Client: My target is a DUF3562 domain-containing protein from Paraburkholderia, possibly a single domain of it: MPQVDAEQIVHSIAEETHTPEETVARIYADALAEYRIDARIQDYLPLFAARKVRATLRQNSAKPG

My starting design is an 87-residue minibinder: SNRPPAGVGVVLFREDGREHRLIVQVLRNGDRLDVAMALDGRRTAARVYRRDGRWLIQRINPATDEVDPVPRPLTAAQLAALRLALQ

The predicted pose of the binder on its target:
């Protein structure tokens, strides 16, 4: 069940940010794993992980160096 | 400079003679904080941030990632739970 959402999320972010899917998948998995360690509320973790990945990639793109 | 793990605050409060339980779970996202909330089991996604010395909250539609454009002040219970989560 969770695998379908993850692939769609990663693909969407990769297209939006012009970032290779492998890179996005790695960053997304790391964000999701970090959030799961202490999550008291399990709802929305894919949403929040995706939001973190987008913010991270926009920050890298806007300020190279 | 500080990057703590996501925090959780829990408050019990009374309103109109009823006892309520609010859980706030903080997930950092840049300069803003994404939060998951559960009020008596009802779950909400939102983001919170400081502006002009005040904490503000905007709901997030979890199906679309659309953020409500109208920010609101946090309720007293939300602020208390948020402060516990950020300790």
């Amino acid at each position: 069940m969770p695998q379908v959402d993850a692939e769609q999320i990663v693909h969407s972010i990769a297209e939006e940010t012009h970032t290779p899917e492998e890179t996005v998948a790695r960053i997304y998995a790391d964000a999701l794993a970090e959030y799961r360690i202490d999550a008291r509320i399990q709802d929305y973790l894919p949403l929040f992980a995706a939001r973190k990945v987008r913010a991270t990639l926009r920050q890298n793109s806007a300020k190279p160096g | 400079s500080n990057r703590p793990p996501a925090g959780v605050g829990v408050v019990l409060f009374r309103e109109d003679g009823r006892e309520h339980r609010l859980i706030v779970q903080v997930l950092r996202n840049g300069d803003r904080l994404d939060v998951a909330m559960a009020l008596d089991g009802r779950r909400t996604a939102a983001r919170v941030y400081r502006r002009d010395g005040r904490w503000l909250i905007q709901r997030i539609n979890p199906a679309t990632d659309e953020v409500d454009p109208v920010p609101r002040p946090l309720t007293a219970a939300q602020l208390a739970a948020l402060r516990l989560a950020l300790q």

What site does it face?

Consultant: A patch of helix and loop where target Y35, I41, Y44 and F48 offer hydrophobic surface beside charged R40, D43, R51 and R54. The binder meets it mainly with beta strands. All structures and outcomes here are computed predictions, unverified by measurement.

Client: Does V8I+T44D+A45V compromise binding relative to the start?

Consultant: Yes, predicted binding falls sharply. I8 still touches target R40, D44 grazes target Y44, and V45 stays against target Y44 and F48. However, binder R43 loses its backbone hydrogen bond to target Y44, and binder I60 leaves target R51.

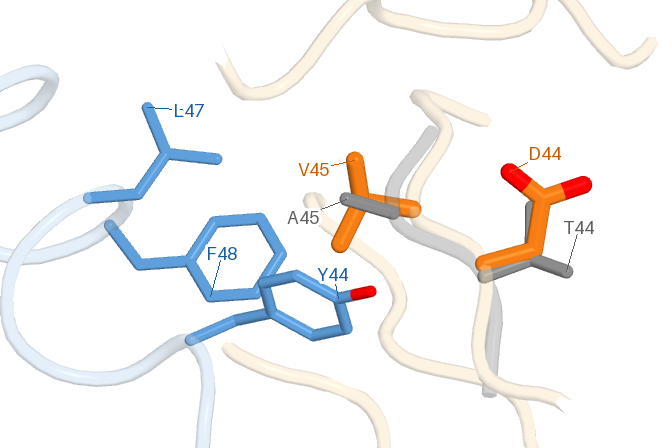
A45V and T44D beside target Y44, L47 and F48, with old side chains gray, new ones orange and target residues blue. Only one of the repeated predictions is pictured each time, with dashes for its possible hydrogen bonds; a bond that most other predictions lack is treated as absent in the text.

Client: How would you classify I23Q+P62E+D65E?

Consultant: Detrimental to predicted affinity. Q23 and E62 put polar groups against target I41 and Y44, which may prefer hydrophobic partners. E65 keeps the salt bridge to target R54 but loses the one to R51.

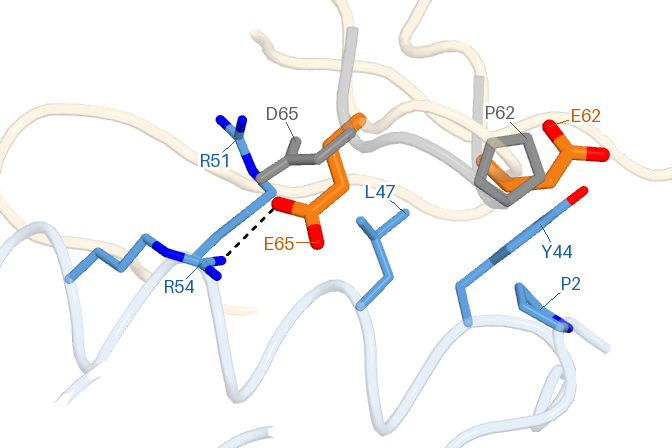
D65E and P62E near target Y44, L47, R51 and R54.

Client: What is the expected effect of N29Y+V35F+R43W?

Consultant: It is expected to diminish binding greatly. Originally, N29 hydrogen-bonds to target R51's backbone, V35 grazes target F48, and R43 pairs with target D43. Three bulky aromatics may not fit, but the variant cannot be placed reliably, so its contacts are unknown.

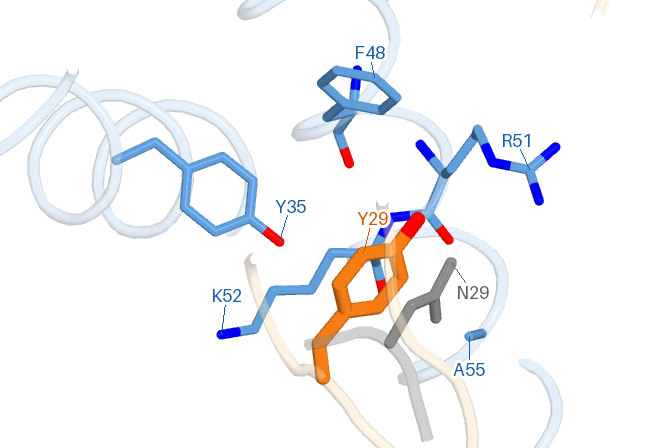
N29Y overlaid on the earlier pose, near target Y35, R51 and K52.

Client: Is A36V likely to hurt the interaction?

Consultant: No, predicted binding stays about the same. Both side chains rest on target I41 and F48, though binder R28 and N29 lose hydrogen bonds. The start remains the running best.

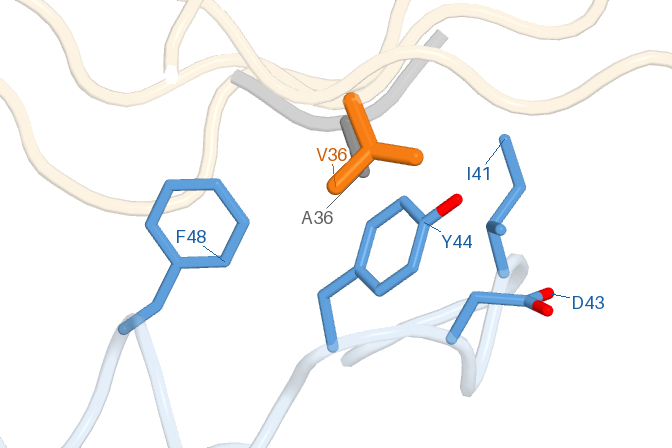
A36V beside target I41, Y44 and F48.

Client: How do you rate V8E?

Consultant: Beneficial, by prediction, so it joins the running best. Valine on strand 1 merely touches target R40, whereas glutamate adds a salt bridge, which probably explains the gain. Other contacts rearrange, with binder Q25 also settling against that arginine.

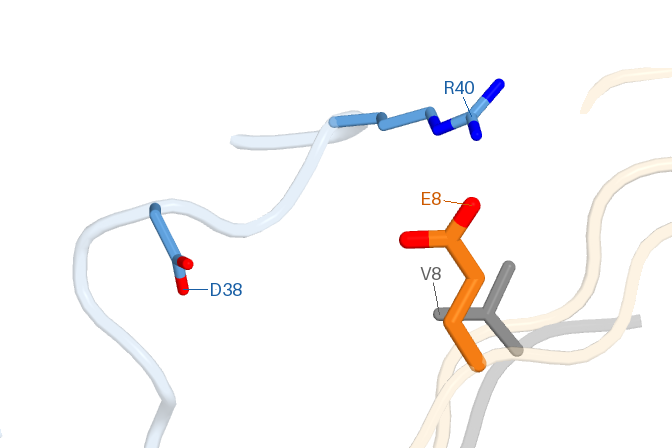
V8E near target D38 and R40.

Client: Does V67A compromise binding relative to the running best?

Consultant: Yes, severely in the prediction. This loop valine only brushes target R51, and alanine has no lasting contact. Binder Q25, L27 and R28 each lose a contact, so the effect may be indirect.

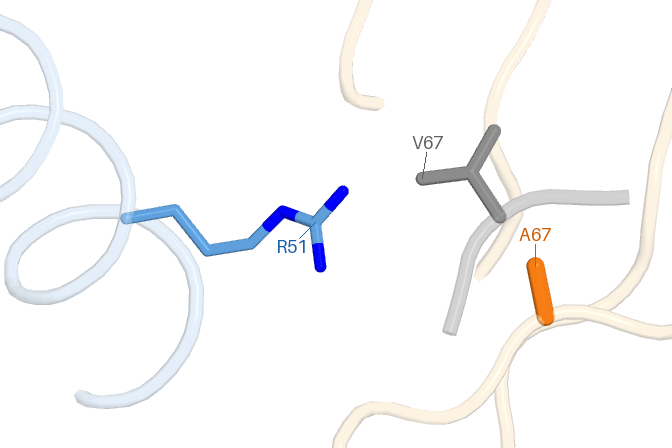
V67A near target R51.

Client: How would you classify V10D+R21Y+L27W?

Consultant: Strongly detrimental to modelled affinity. V10 and R21 lie near target R40, while their replacements make no stable contact. W27 gains target A39 and L45, but the binder shifts, and its I23 and Q25 stop packing against target I41. Tryptophan may be too large, though it is not tested alone.

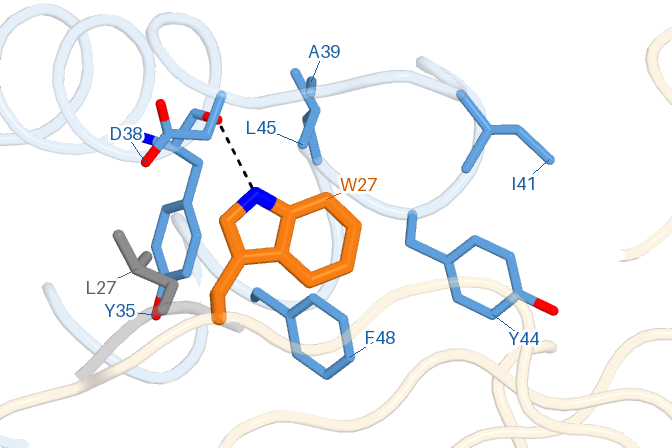
L27W among target Y35, A39, L45 and F48.

Client: What should I expect from P4L+L27F+D65Q?

Consultant: It is expected to enhance binding, and all three changes carry forward. On strand 2, F27 keeps target Y35 and F48 and trades E34 for A39 and L45, plausibly filling that hydrophobic pocket better. Q65 swaps a salt bridge with target R51 for a hydrogen bond to R54. Position 4 has no lasting contact either way. No change can be credited individually.

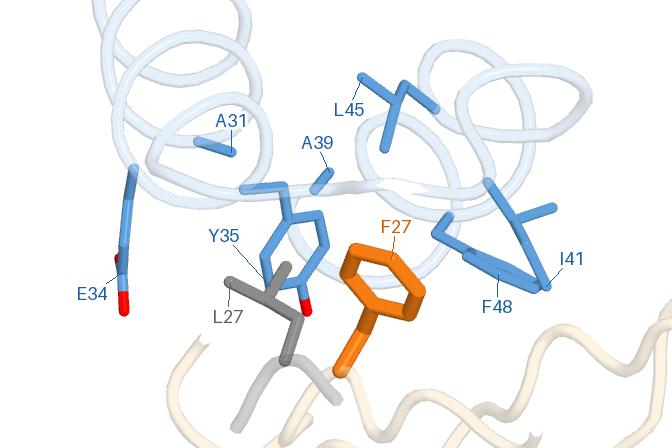
L27F among target Y35, A39, L45 and F48.

Client: Is R47Q likely to hurt the interaction?

Consultant: Yes, a large loss is predicted. R47 on strand 4 sits close to the like-charged target R51, which glutamine only grazes. Removing a repulsion would ordinarily help, so the contacts do not explain this.

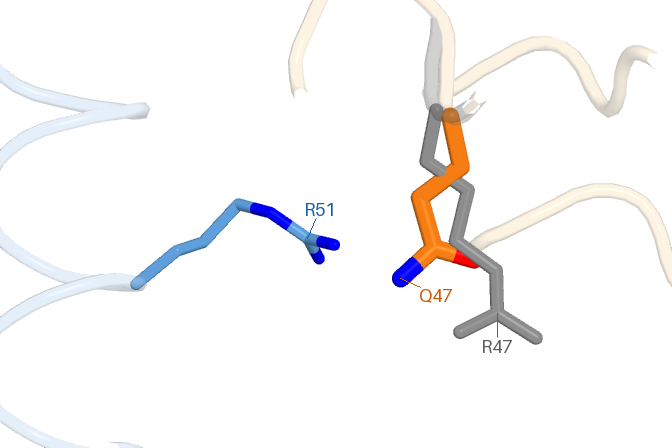
R47Q near target R51.

Client: How do you rate A36V+R43I+N61D?

Consultant: Very harmful, by prediction, with no dependable placement of the binder. In the running best, A36 touches target I41, Y44 and F48, R43 pairs with target D43, and N61 has no regular partner. Since A36V alone is tolerated in the starting design, suspicion falls on the other changes or the combination.

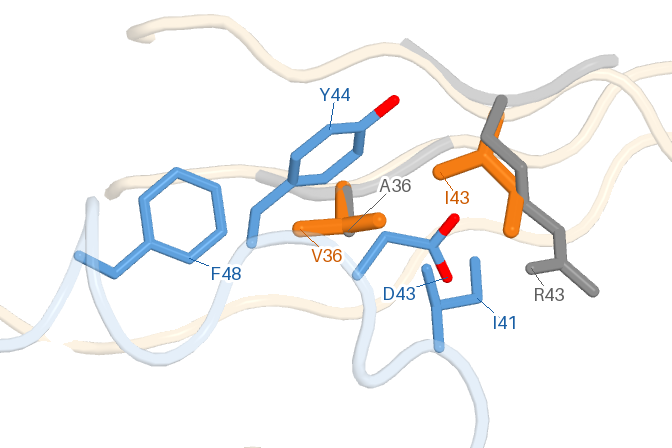
R43I and A36V overlaid on the earlier pose, beside target I41, D43, Y44 and F48.

Client: Does P5L+R43I+N61D compromise binding?

Consultant: Yes, predicted binding is far weaker. L5 newly touches target D38, and D61 stays uninvolved. I43 keeps the backbone hydrogen bond to target Y44 and adds contact with I41, but cannot form the salt bridge to target D43, a plausible cost. Binder T44 also loses its backbone bond to target Y44.

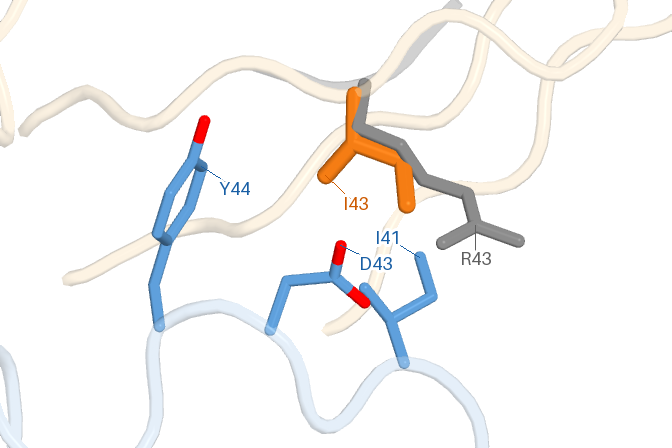
R43I beside target I41, D43 and Y44.

Client: How would you classify N61D alone?

Consultant: Neutral for predicted affinity, and it is not kept. Neither loop residue engages the target steadily. That points toward R43I in the two preceding variants, without isolating it.

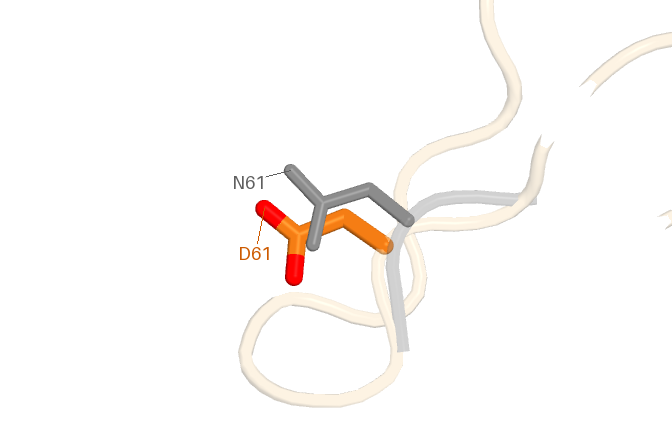
N61D, with no target residue close enough to draw.

Client: What is the expected effect of P5L+A38V+V67A?

Consultant: It is expected to diminish binding greatly. L5 reaches target D38 and V38 firms up a marginal contact with target I41, but A67 no longer brushes target R51, and binder N29 loses its hydrogen bond there. V67A, already costly alone, may account for much of this.

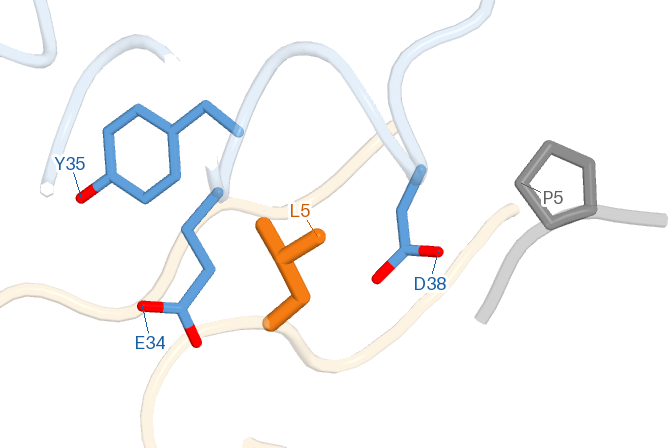
P5L near target E34, Y35 and D38, with the old binder overlaid on the new pose.

Client: Is P5L alone likely to hurt the interaction?

Consultant: Yes, it is predicted to hurt. Here neither proline nor leucine holds a target contact, so the interface offers no explanation. Proline may usefully stiffen this loop.

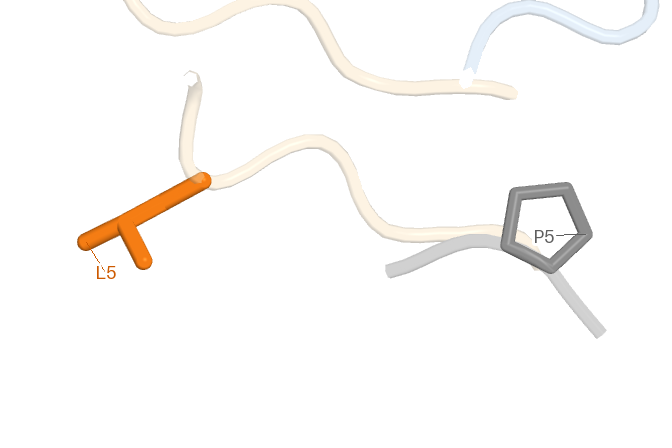
P5L, with the old binder overlaid on the new pose and no target residue close enough to draw.

Client: How do you rate F27H+D34E+A46L?

Consultant: Very harmful to computed binding. H27 loses target A39, and its smaller, more polar ring may suit the pocket poorly. E34 preserves the salt bridge to target R51, while L46 loses alanine's faint contact with target F48. Binder N29's hydrogen bond also goes. The blame cannot be apportioned.

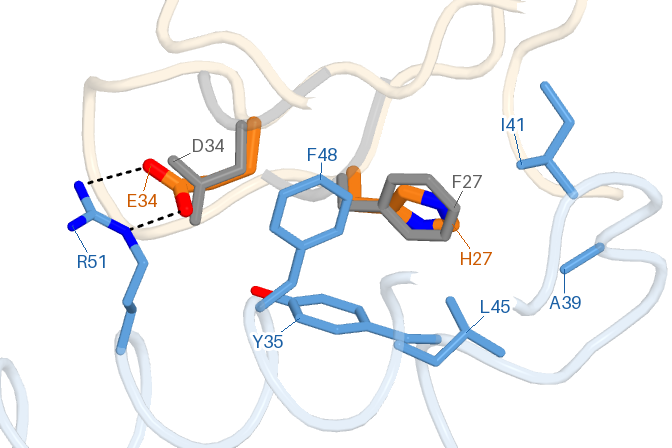
F27H and D34E among target Y35, A39, F48 and R51.

Client: Does P5R+T44S+A45P compromise binding?

Consultant: No, it roughly matches the running best in the prediction, and is not adopted. R5 gains contact with target R40 despite their like charges. S44 keeps the backbone hydrogen bond to target Y44, and P45 adds target L47 to Y44 and F48. Gains and costs may cancel.

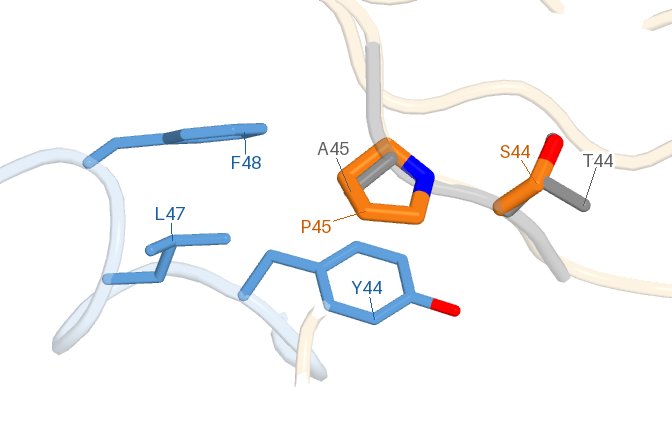
A45P and T44S beside target Y44, L47 and F48.

Client: Which design is best overall?

Consultant: The one carrying P4L+V8E+L27F+D65Q, predicted to bind far better than the start, with a confidently modelled interface: SNRLPAGEGVVLFREDGREHRLIVQVFRNGDRLDVAMALDGRRTAARVYRRDGRWLIQRINPATQEVDPVPRPLTAAQLAALRLALQ

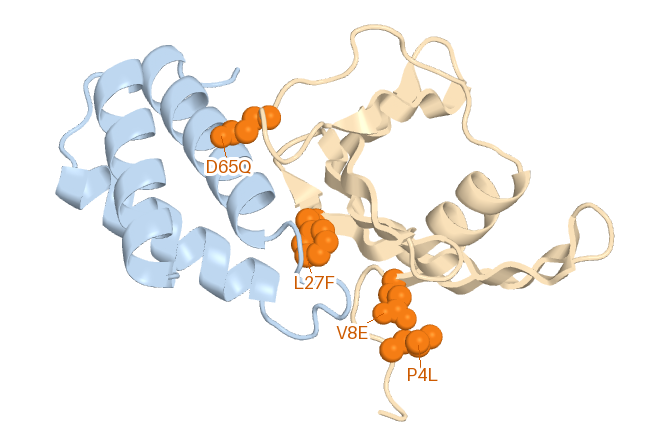
The final complex, with the target pale blue, the binder pale orange and the side chains changed by P4L+V8E+L27F+D65Q as orange spheres.

Client: What does this target want from a binder?

Consultant: The predictions favor a hydrophobic center bordered by complementary charges. At the center, binder F27 fits among target Y35, A39, L45 and F48, binder I23 covers target I41, and small side chains at binder 36 and 45 lie against target Y44 and F48.

Around it, binder E8 pairs with target R40, the one gain traced to a single change. Binder D34 pairs with target R51, and binder R43 with target D43. Binder Q25 and N29 offer amides to the target's backbone, and Q65 offers one to target R54.

The predictions also favor keeping binder P5, R47 and V67, although their contacts look negligible or unfavorable. They lean against tryptophan or histidine at binder 27 and hydrophobic replacements for binder R43, though that evidence comes only from combined changes.